Variants of an antibody Fv against a Dyella DUF465 protein

The target is a DUF465 domain-containing protein from Dyella: MHVIAELEQRLRDSRRLMALEEEHLRRVRDAGLDSTDAEWLLELRRRYIERLESRHDHIVARRMTAHANANVPLSTVSNEEVPQPQGISSHTV

The starting Fv, with heavy (H:) and light (L:) chains each numbered sequentially: VH: QITLKESGPTLVKPTQTLTLTCTVSGFSLTSSVIHWIRQPPGKALEWLGVILYDDLKDYNAAFMSRLTITKDNSKNQVVLTMNNMDPVDTATYYCARLDRVSYALGYWGQGTLVTVSS VL: DIQMTQSPSSLSASVGDRVTITCKASQDINKHLAWYQQKPGKAPKLLIYDASKRFTGVPDRFSGSGYGTDFTFTISSLQPEDIATYFCQQDYQVPWTFGQGTKLEIK

Folding the sequences together gives this model.
């Protein structure tokens, strides 16, 4: 699976779970119950999403920079841990 | 007062299934995140997996085929099951709780040494 | 998986010395790094989280810094009770991974 596509899927899934957790927090508050635990768990989810978003944005920016500098098709700059395909001479600028 | 304690067999034969129980007190599993970590003698810590408050689980891919984490909120227990034990699985096994301020592993059980040998 | 490499693997220092341990991540982990102390036969104790924040009850002589891939842990004035192994750990992505440890001895 492409790294960017994998991160995007994990983000969609995590955002869906966060929406369920937000609804749960609303129900707990509406029932007059102690909401401290639900608030803490929602913040935990928010932190996870933030980490995924930061990683996604970093990889996308690196791919776009490598594409612009090397003037090569994006299909040759697909691995975020290997920022440039071998043999792209314009990447070395 | 937050406490965690690992219990189970200390000696397991190769191919057998290990079952360890983490018994907790001073907090509720319904709003907690529990991790399992092990340490082979003289070696680095290895993260095994996590169980969240809603029973969402995540496992280290290296162990995923033979590892199960479950919990019983009413018994204050989190259970690690590891199939097909091998001598390389000899380690001290820990359960740990995510700290509510730092979101890091702030509370650890004392650990239990599990030896896998014939 | 993100690999965490510590340096040095062991060191000896005198009481009062400044001690520095480094940790390198195989990829960018932002600030998502913790430091633990482990004494023989004991569970790890959390010292530093988010690269630089001291956990509750941790003495001021323990500090951490870094961002991205290169991190530093410092004991500003070594005390006799600081004999232990120190581990870094990333919590940026699953699986969470630990450095191999640095064994600190007092000479």
């Amino acid at each position: 699976m492409h790294v960017i596509a994998e991160l995007e899927q994990r983000l969609r899934d995590s955002r869906r779970l966060m929406a369920l957790e937000e609804e749960h927090l609303r129900r707990v508050r509406d029932a007059g119950l102690d909401s401290t635990d639900a608030e803490w768990l929602l913040e935990l989810r928010r932190r996870y999403i933030e980490r995924l978003e930061s990683r996604h944005d970093h990889i996308v920016a690196r791919r776009m920079t490598a594409h612009a500098n090397a003037n090569v098709p994006l299909s040759t700059v697909s691995n975020e841990e290997v920022p440039q395909p071998q043999g792209i001479s314009s990447h070395t600028v | 007062q937050i406490t965690l304690k690992e219990s189970g067999p200390t000696l397991v034969k190769p191919t057998q299934t290990l079952t360890l129980t983490c018994t907790v007190s001073g907090f509720s599993l319904t709003s907690s995140v529990i991790h399992w970590i092990r340490q082979p003698p003289g070696k680095a810590l290895e993260w095994l997996g996590v169980i969240l408050y809603d029973d969402l689980k995540d496992y280290n891919a290296a162990f995923m085929s033979r590892l199960t984490i479950t919990k019983d909120n009413s018994k204050n227990q989190v259970v690690l099951t590891m199939n097909n034990m091998d001598p390389v699985d000899t380690a001290t096994y820990y359960c740990a709780r995510l700290d509510r301020v730092s979101y890091a592993l702030g509370y650890w059980g004392q650990g239990t040494l599990v030896t896998v040998s014939s | 998986d993100i690999q965490m490499t510590q340096s040095p693997s062991s060191l000896s220092a005198s009481v009062g010395d400044r001690v520095t341990i480094t940790c390198k991540a195989s990829q960018d982990i932002n600030k998502h790094l913790a430091w633990y102390q482990q004494k023989p036969g004991k569970a790890p104790k959390l010292l530093i989280y988010d690269a630089s924040k001291r956990f509750t009850g941790v003495p001021d002589r323990f500090s951490g810094s870094g961002y991205g891939t290169d991190f530093t842990f410092t004991i500003s004035s070594l005390q006799p009770e600081d004999i232990a192994t120190y581990f870094c750990q990333q919590d940026y992505q699953v699986p969470w991974t630990f450095g191999q440890g640095t064994k600190l001895e007092i000479k």

Every structure here is a prediction, and the effect of each mutation is inferred from the computed interface rather than measured.

Problem: How does L:Y92A affect recognition of the target?

Solution: Predicted recognition looks essentially the same. This CDR-L3 tyrosine only grazes target R51 and S54, and alanine still grazes R51 in a shifted pose. The ring seems to contribute little here, and the starting design remains the parent.

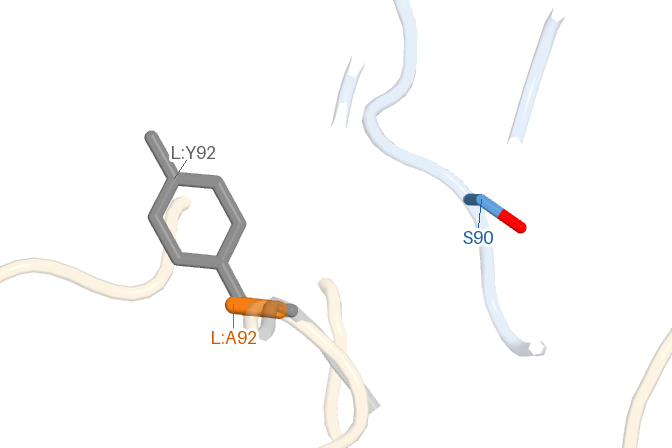
L:Y92A near target S90, with the old binder laid onto the new pose; the old side chain is gray, the new one orange and the target blue. The close-ups each come from a single predicted structure, whose polar contacts are dashed; only those that persist from model to model count as bonds in the text.

Problem: Does the H:R100Y variant outperform the parent at binding?

Solution: No, it is predicted to underperform. The CDR-H3 arginine forms a salt bridge with target D37, lies against W40 and makes a backbone hydrogen bond to it. With tyrosine, no reliable pose emerges, plausibly because a neutral ring cannot replace the charge pairing. Arginine stays.

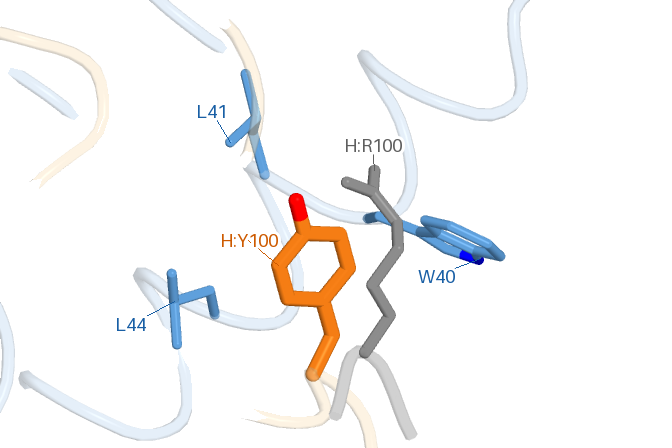
H:R100Y with target W40, L41 and L44, the old binder overlaid on the new pose.

Problem: Is the L:H32T variant a weaker or stronger partner for the target?

Solution: Apparently neither, in the prediction. The CDR-L1 histidine has no lasting contact in this parent, and threonine only brushes target R51 as the pose moves. The parent is kept.

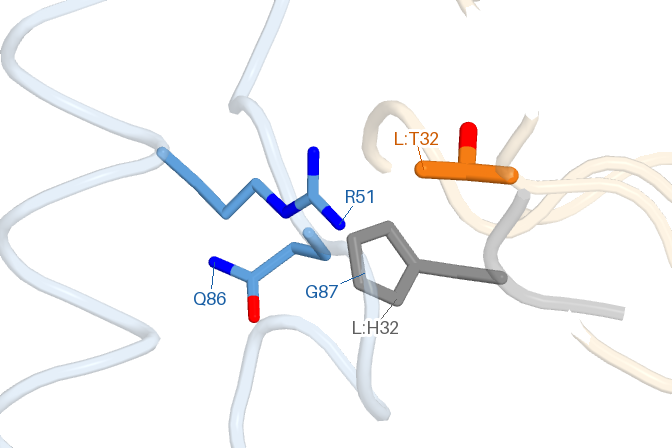
L:H32T with target R51, Q86 and G87.

Problem: A colleague thinks H:T30V binds more poorly than the parent. Is that true?

Solution: No, predicted binding is comparable. The pose shifts, but neither side chain settles against the target from this CDR-H1 position, which may be why trading a hydroxyl for a methyl matters little. Threonine stays.

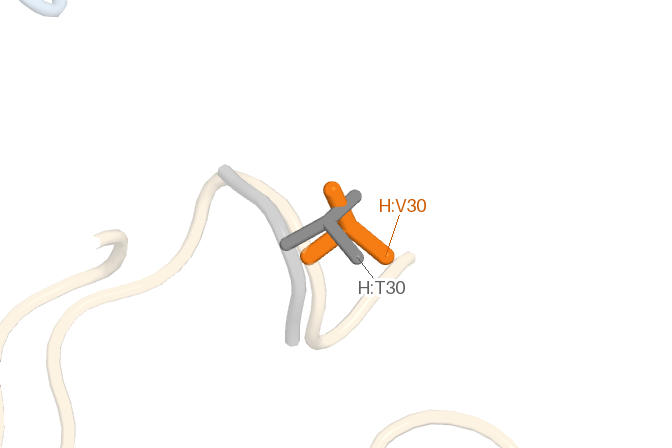
H:T30V, with the old binder overlaid on the new pose and no target residue close enough to draw.

Problem: How do H:D54A and H:D99S together affect the thermodynamic favourability of binding?

Solution: It is predicted to go down. In the parent, H:D54 in CDR-H2 sits near the like charge of target E21, and H:D99 in CDR-H3 grazes target W40. Removing both acids leaves no dependable pose. Those contacts do not explain the loss, and neither mutation can be blamed alone. Both are dropped.

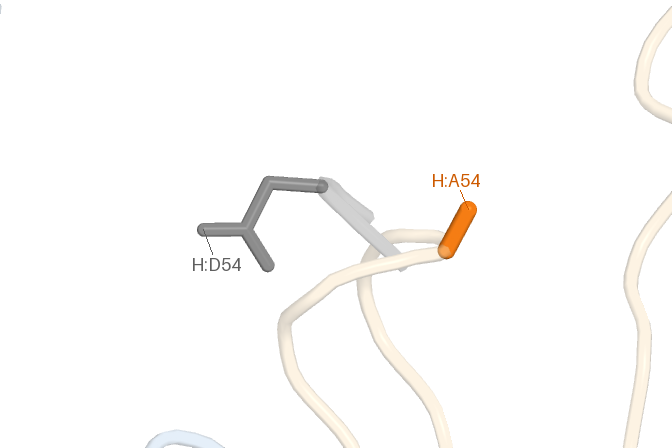
H:D54A, with the old binder overlaid on the new pose and no target residue close enough to draw.

Problem: What do H:V33L and H:Y103E together do to recognition?

Solution: Predicted recognition suffers. H:V33 in CDR-H1 rests on target L44, while H:Y103 in CDR-H3 nestles among target W40, E43, L44 and R47 and hydrogen bonds to W40. The variant cannot be placed with confidence. Glutamate probably suits this partly greasy patch poorly, though the larger leucine could also crowd it. Neither is kept.

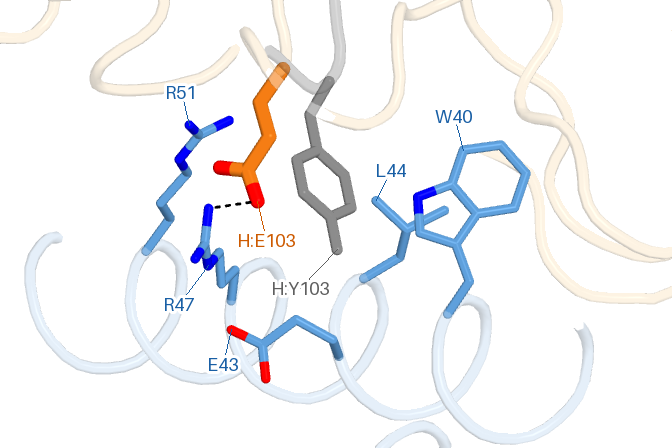
H:Y103E with target W40, E43, L44, R47 and R51.

Problem: Does the L:H32P variant outperform the parent?

Solution: No, they are predicted to perform alike. Like threonine, proline just reaches target R51 in a shifted pose, where histidine has no stable contact. The position seems tolerant in this parent, which is retained.

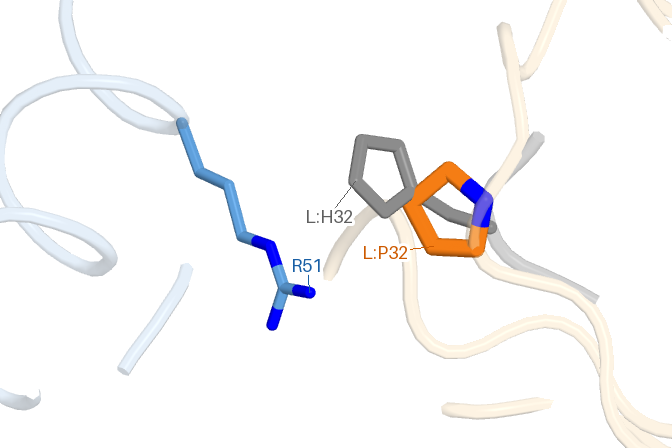
L:H32P with target R51, the old binder overlaid on the new pose.

Problem: Is the variant with H:L56I and L:P95E a weaker or stronger partner?

Solution: Stronger, the prediction suggests. In CDR-H2, leucine only skims target R45, whereas isoleucine packs against Y48. In CDR-L3, proline has no regular partner, while glutamate lightly touches target R55.

The pose also shifts: H:D58 gains a hydrogen bond to target Y48, L:Q93 meets target S54, and L:V94 meets target L52. Hydrophobic contact with the ring and an acid near an arginine could both help, so the credit cannot be divided. This variant becomes the parent.

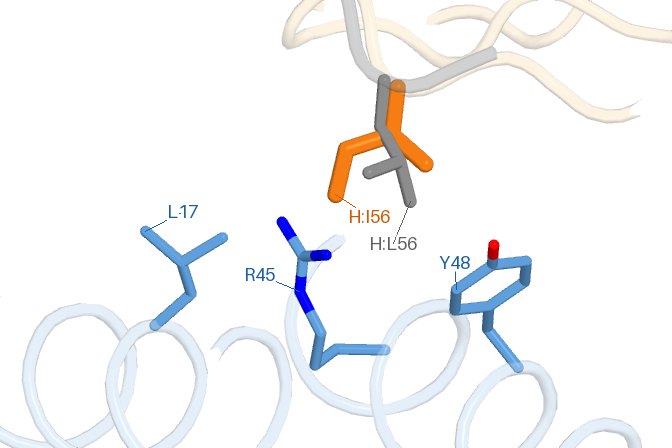
H:L56I with target L17, R45 and Y48, the old binder overlaid on the new pose.

Problem: A colleague thinks H:D58R binds more poorly than the parent. Is that true?

Solution: Yes, predicted binding is far poorer. The CDR-H2 aspartate forms a salt bridge with target R10, and both touches and hydrogen bonds to Y48. Arginine loses these contacts and puts a positive charge beside R10. In the altered pose it reaches target N79 and pairs with E80, which apparently does not compensate. Aspartate stays.

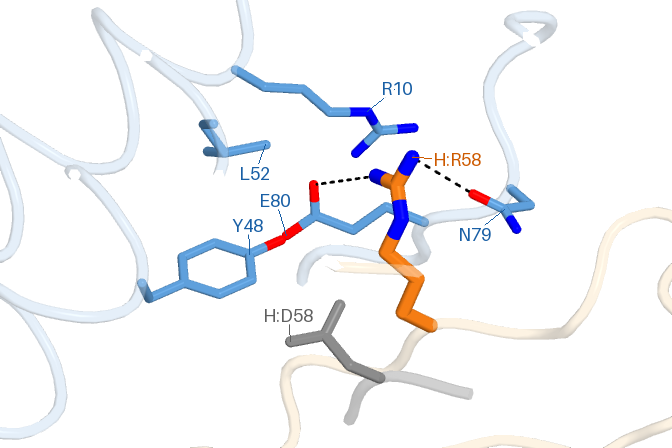
H:D58R with target R10, Y48, L52, N79 and E80.

Problem: How does L:Y92A affect the favourability of binding in the current parent?

Solution: It is predicted to go up. Tyrosine now lies against target S54, while alanine only brushes E50, R51 and S54. Nearby, L:V94 gains packing against target Y48, so removing the ring may let CDR-L3 sit more snugly. A mutation that was neutral in the starting design helps in this background, and it is carried forward.

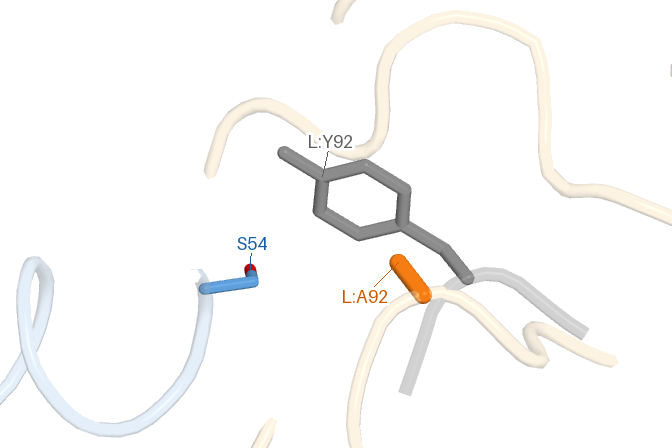
L:Y92A with target S54.

Problem: How does H:S31V affect recognition of the target?

Solution: Predicted recognition improves. The CDR-H1 serine hardly reaches target W40 and L41, whereas valine packs against D37 and L41. Its branched, nonpolar side chain probably covers this stretch of helix better than a small hydroxyl does. This variant is the new parent.

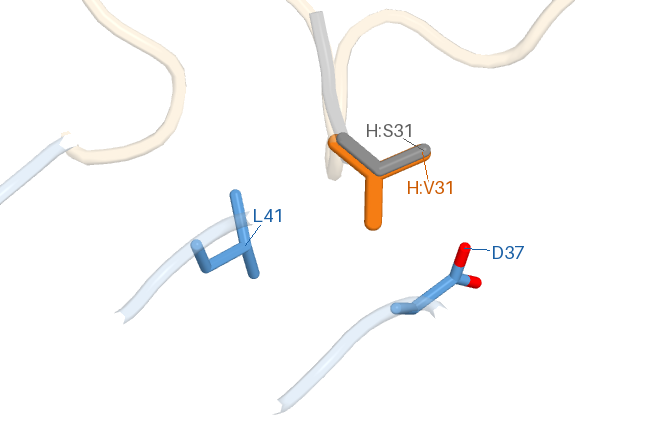
H:S31V with target D37 and L41.

Problem: Does the variant with H:Y53K and L:H32N outperform the parent?

Solution: No, it is predicted to underperform. H:Y53 in CDR-H2 hydrogen bonds to target E21 and R45 and covers L41 and L44. Lysine pairs with E21, but gives up that packing and sits near the positive R45. L:H32, which by now hydrogen bonds to target E50, becomes an asparagine that bonds to R51 instead.

As the pose moves, H:D55 picks up target L17 and R45, and H:I56 also meets R45, but H:L52 leaves target Y48 and H:D54 loses its salt bridge to R45. The missing ring is a plausible cause, although the two mutations are not separated. Both are dropped.

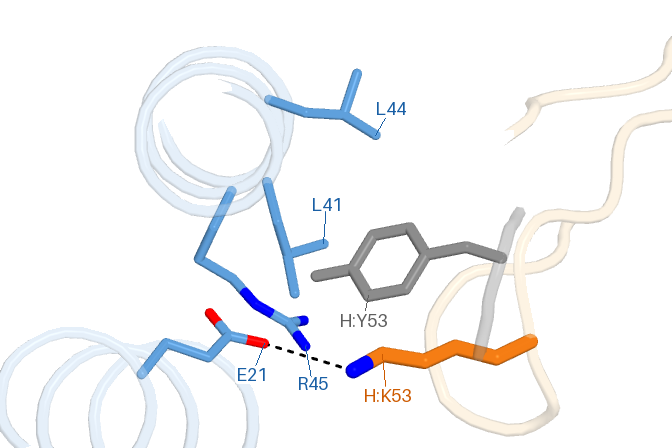
H:Y53K with target E21, L41, L44 and R45.

Problem: Is the H:R100V variant a weaker or stronger partner?

Solution: Weaker, the prediction suggests. Valine still rests on target W40, but loses the backbone hydrogen bond and the salt bridge to D37. H:V31 and H:L98 gain contacts with W40, while H:Y103 loses its hydrogen bond there. Together with the tyrosine result, this implies that the position needs charge as well as packing. Arginine stays.

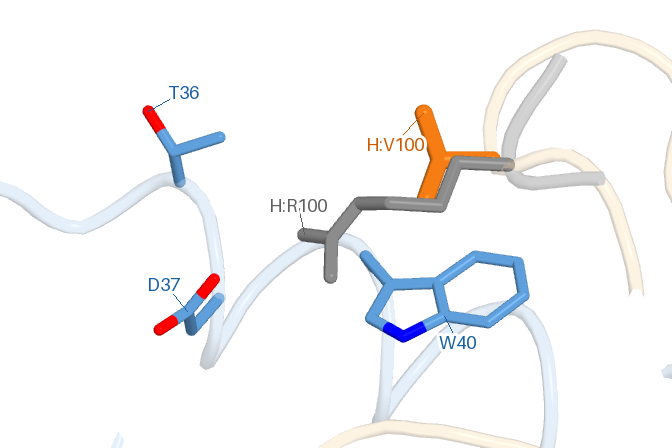
H:R100V with target T36, D37 and W40.

Problem: A colleague thinks H:T30F binds more poorly than the parent. Is that true?

Solution: No, computed binding is comparable. Despite a shift in pose, even a large phenylalanine finds no lasting contact, just like threonine and valine. The position appears to lie outside the interface, and the parent is unchanged.

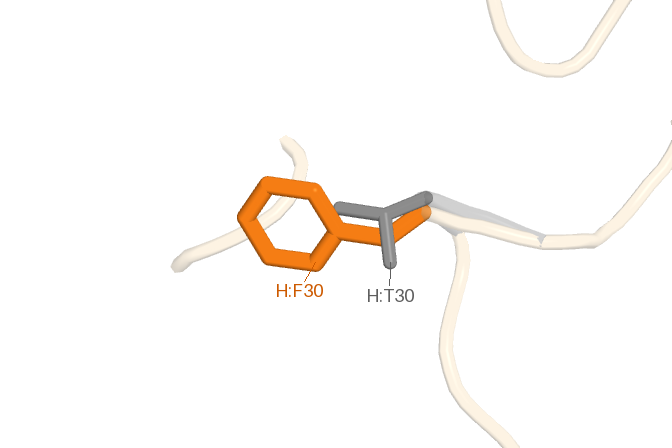
H:T30F, with the old binder overlaid on the new pose and no target residue close enough to draw.

Problem: How does H:D54K affect the favourability of binding?

Solution: It is predicted to go down sharply. Although the aspartate sits near the negative target E21, in this parent it also forms a salt bridge with R45. Lysine holds on to neither. Its neighbours suffer too: H:L52 loses target Y48, and H:Y53 loses its hydrogen bond to E21 and its packing against L44. The acid seems to help hold CDR-H2 in place, and it stays.

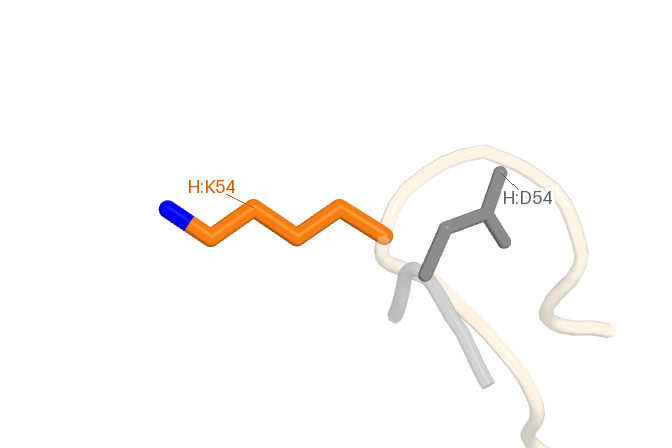
H:D54K, with the old binder overlaid on the new pose and no target residue close enough to draw.

Problem: What does L:Q93E do to recognition?

Solution: Predicted recognition is essentially unchanged. The CDR-L3 glutamine hydrogen bonds to target S54 and lies against S54 and R55. Glutamate gives up S54 but stays against R55 and forms a salt bridge with it, as L:E95 now does too. The gains and losses may simply cancel, and the mutation is not kept.

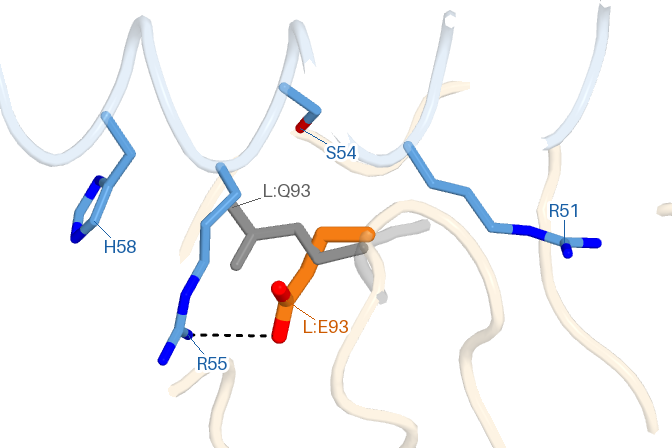
L:Q93E with target R51, S54, R55 and H58.

The best design carries H:S31V, H:L56I, L:Y92A and L:P95E. Its interface is modelled with confidence, and it ranks far above the start in predicted binding: VH: QITLKESGPTLVKPTQTLTLTCTVSGFSLTVSVIHWIRQPPGKALEWLGVILYDDIKDYNAAFMSRLTITKDNSKNQVVLTMNNMDPVDTATYYCARLDRVSYALGYWGQGTLVTVSS VL: DIQMTQSPSSLSASVGDRVTITCKASQDINKHLAWYQQKPGKAPKLLIYDASKRFTGVPDRFSGSGYGTDFTFTISSLQPEDIATYFCQQDAQVEWTFGQGTKLEIK

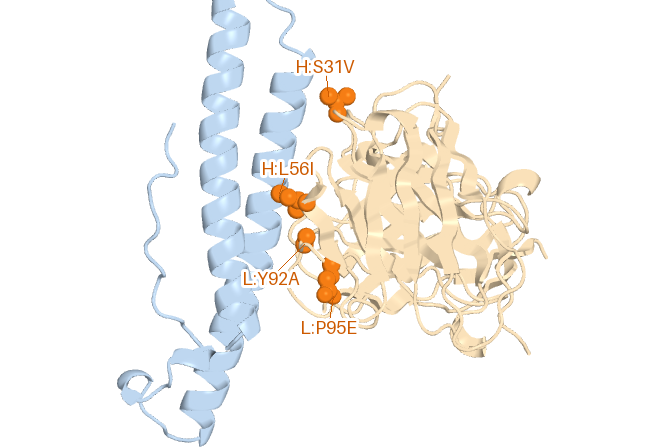
The whole final complex, with the target pale blue, the binder pale orange and the side chains that differ from the start as orange spheres.

The predictions favour a binder that covers the target's helical surface at W40, L41, L44 and Y48 with aromatic and aliphatic side chains. H:Y53 and H:Y103 combine packing with hydrogen bonds, while H:V31, H:V33, H:L52, H:I56 and L:V94 add nonpolar contact. Around this patch, they favour matched charges: H:R100 with target D37, H:D54 with target R45, and H:D58 with target R10. L:D91 similarly pairs with target R51, though no variant tests it.

They also favour a small side chain at L:92 once H:I56 and L:E95 are present, accept glutamine or glutamate at L:93, and show little preference at H:30. The changes to avoid are charge reversals at H:54 and H:58 above all, then neutral replacements for H:R100. Swapping H:Y53 or H:Y103 for a charged residue also looks unfavourable, although each is tested only alongside another mutation.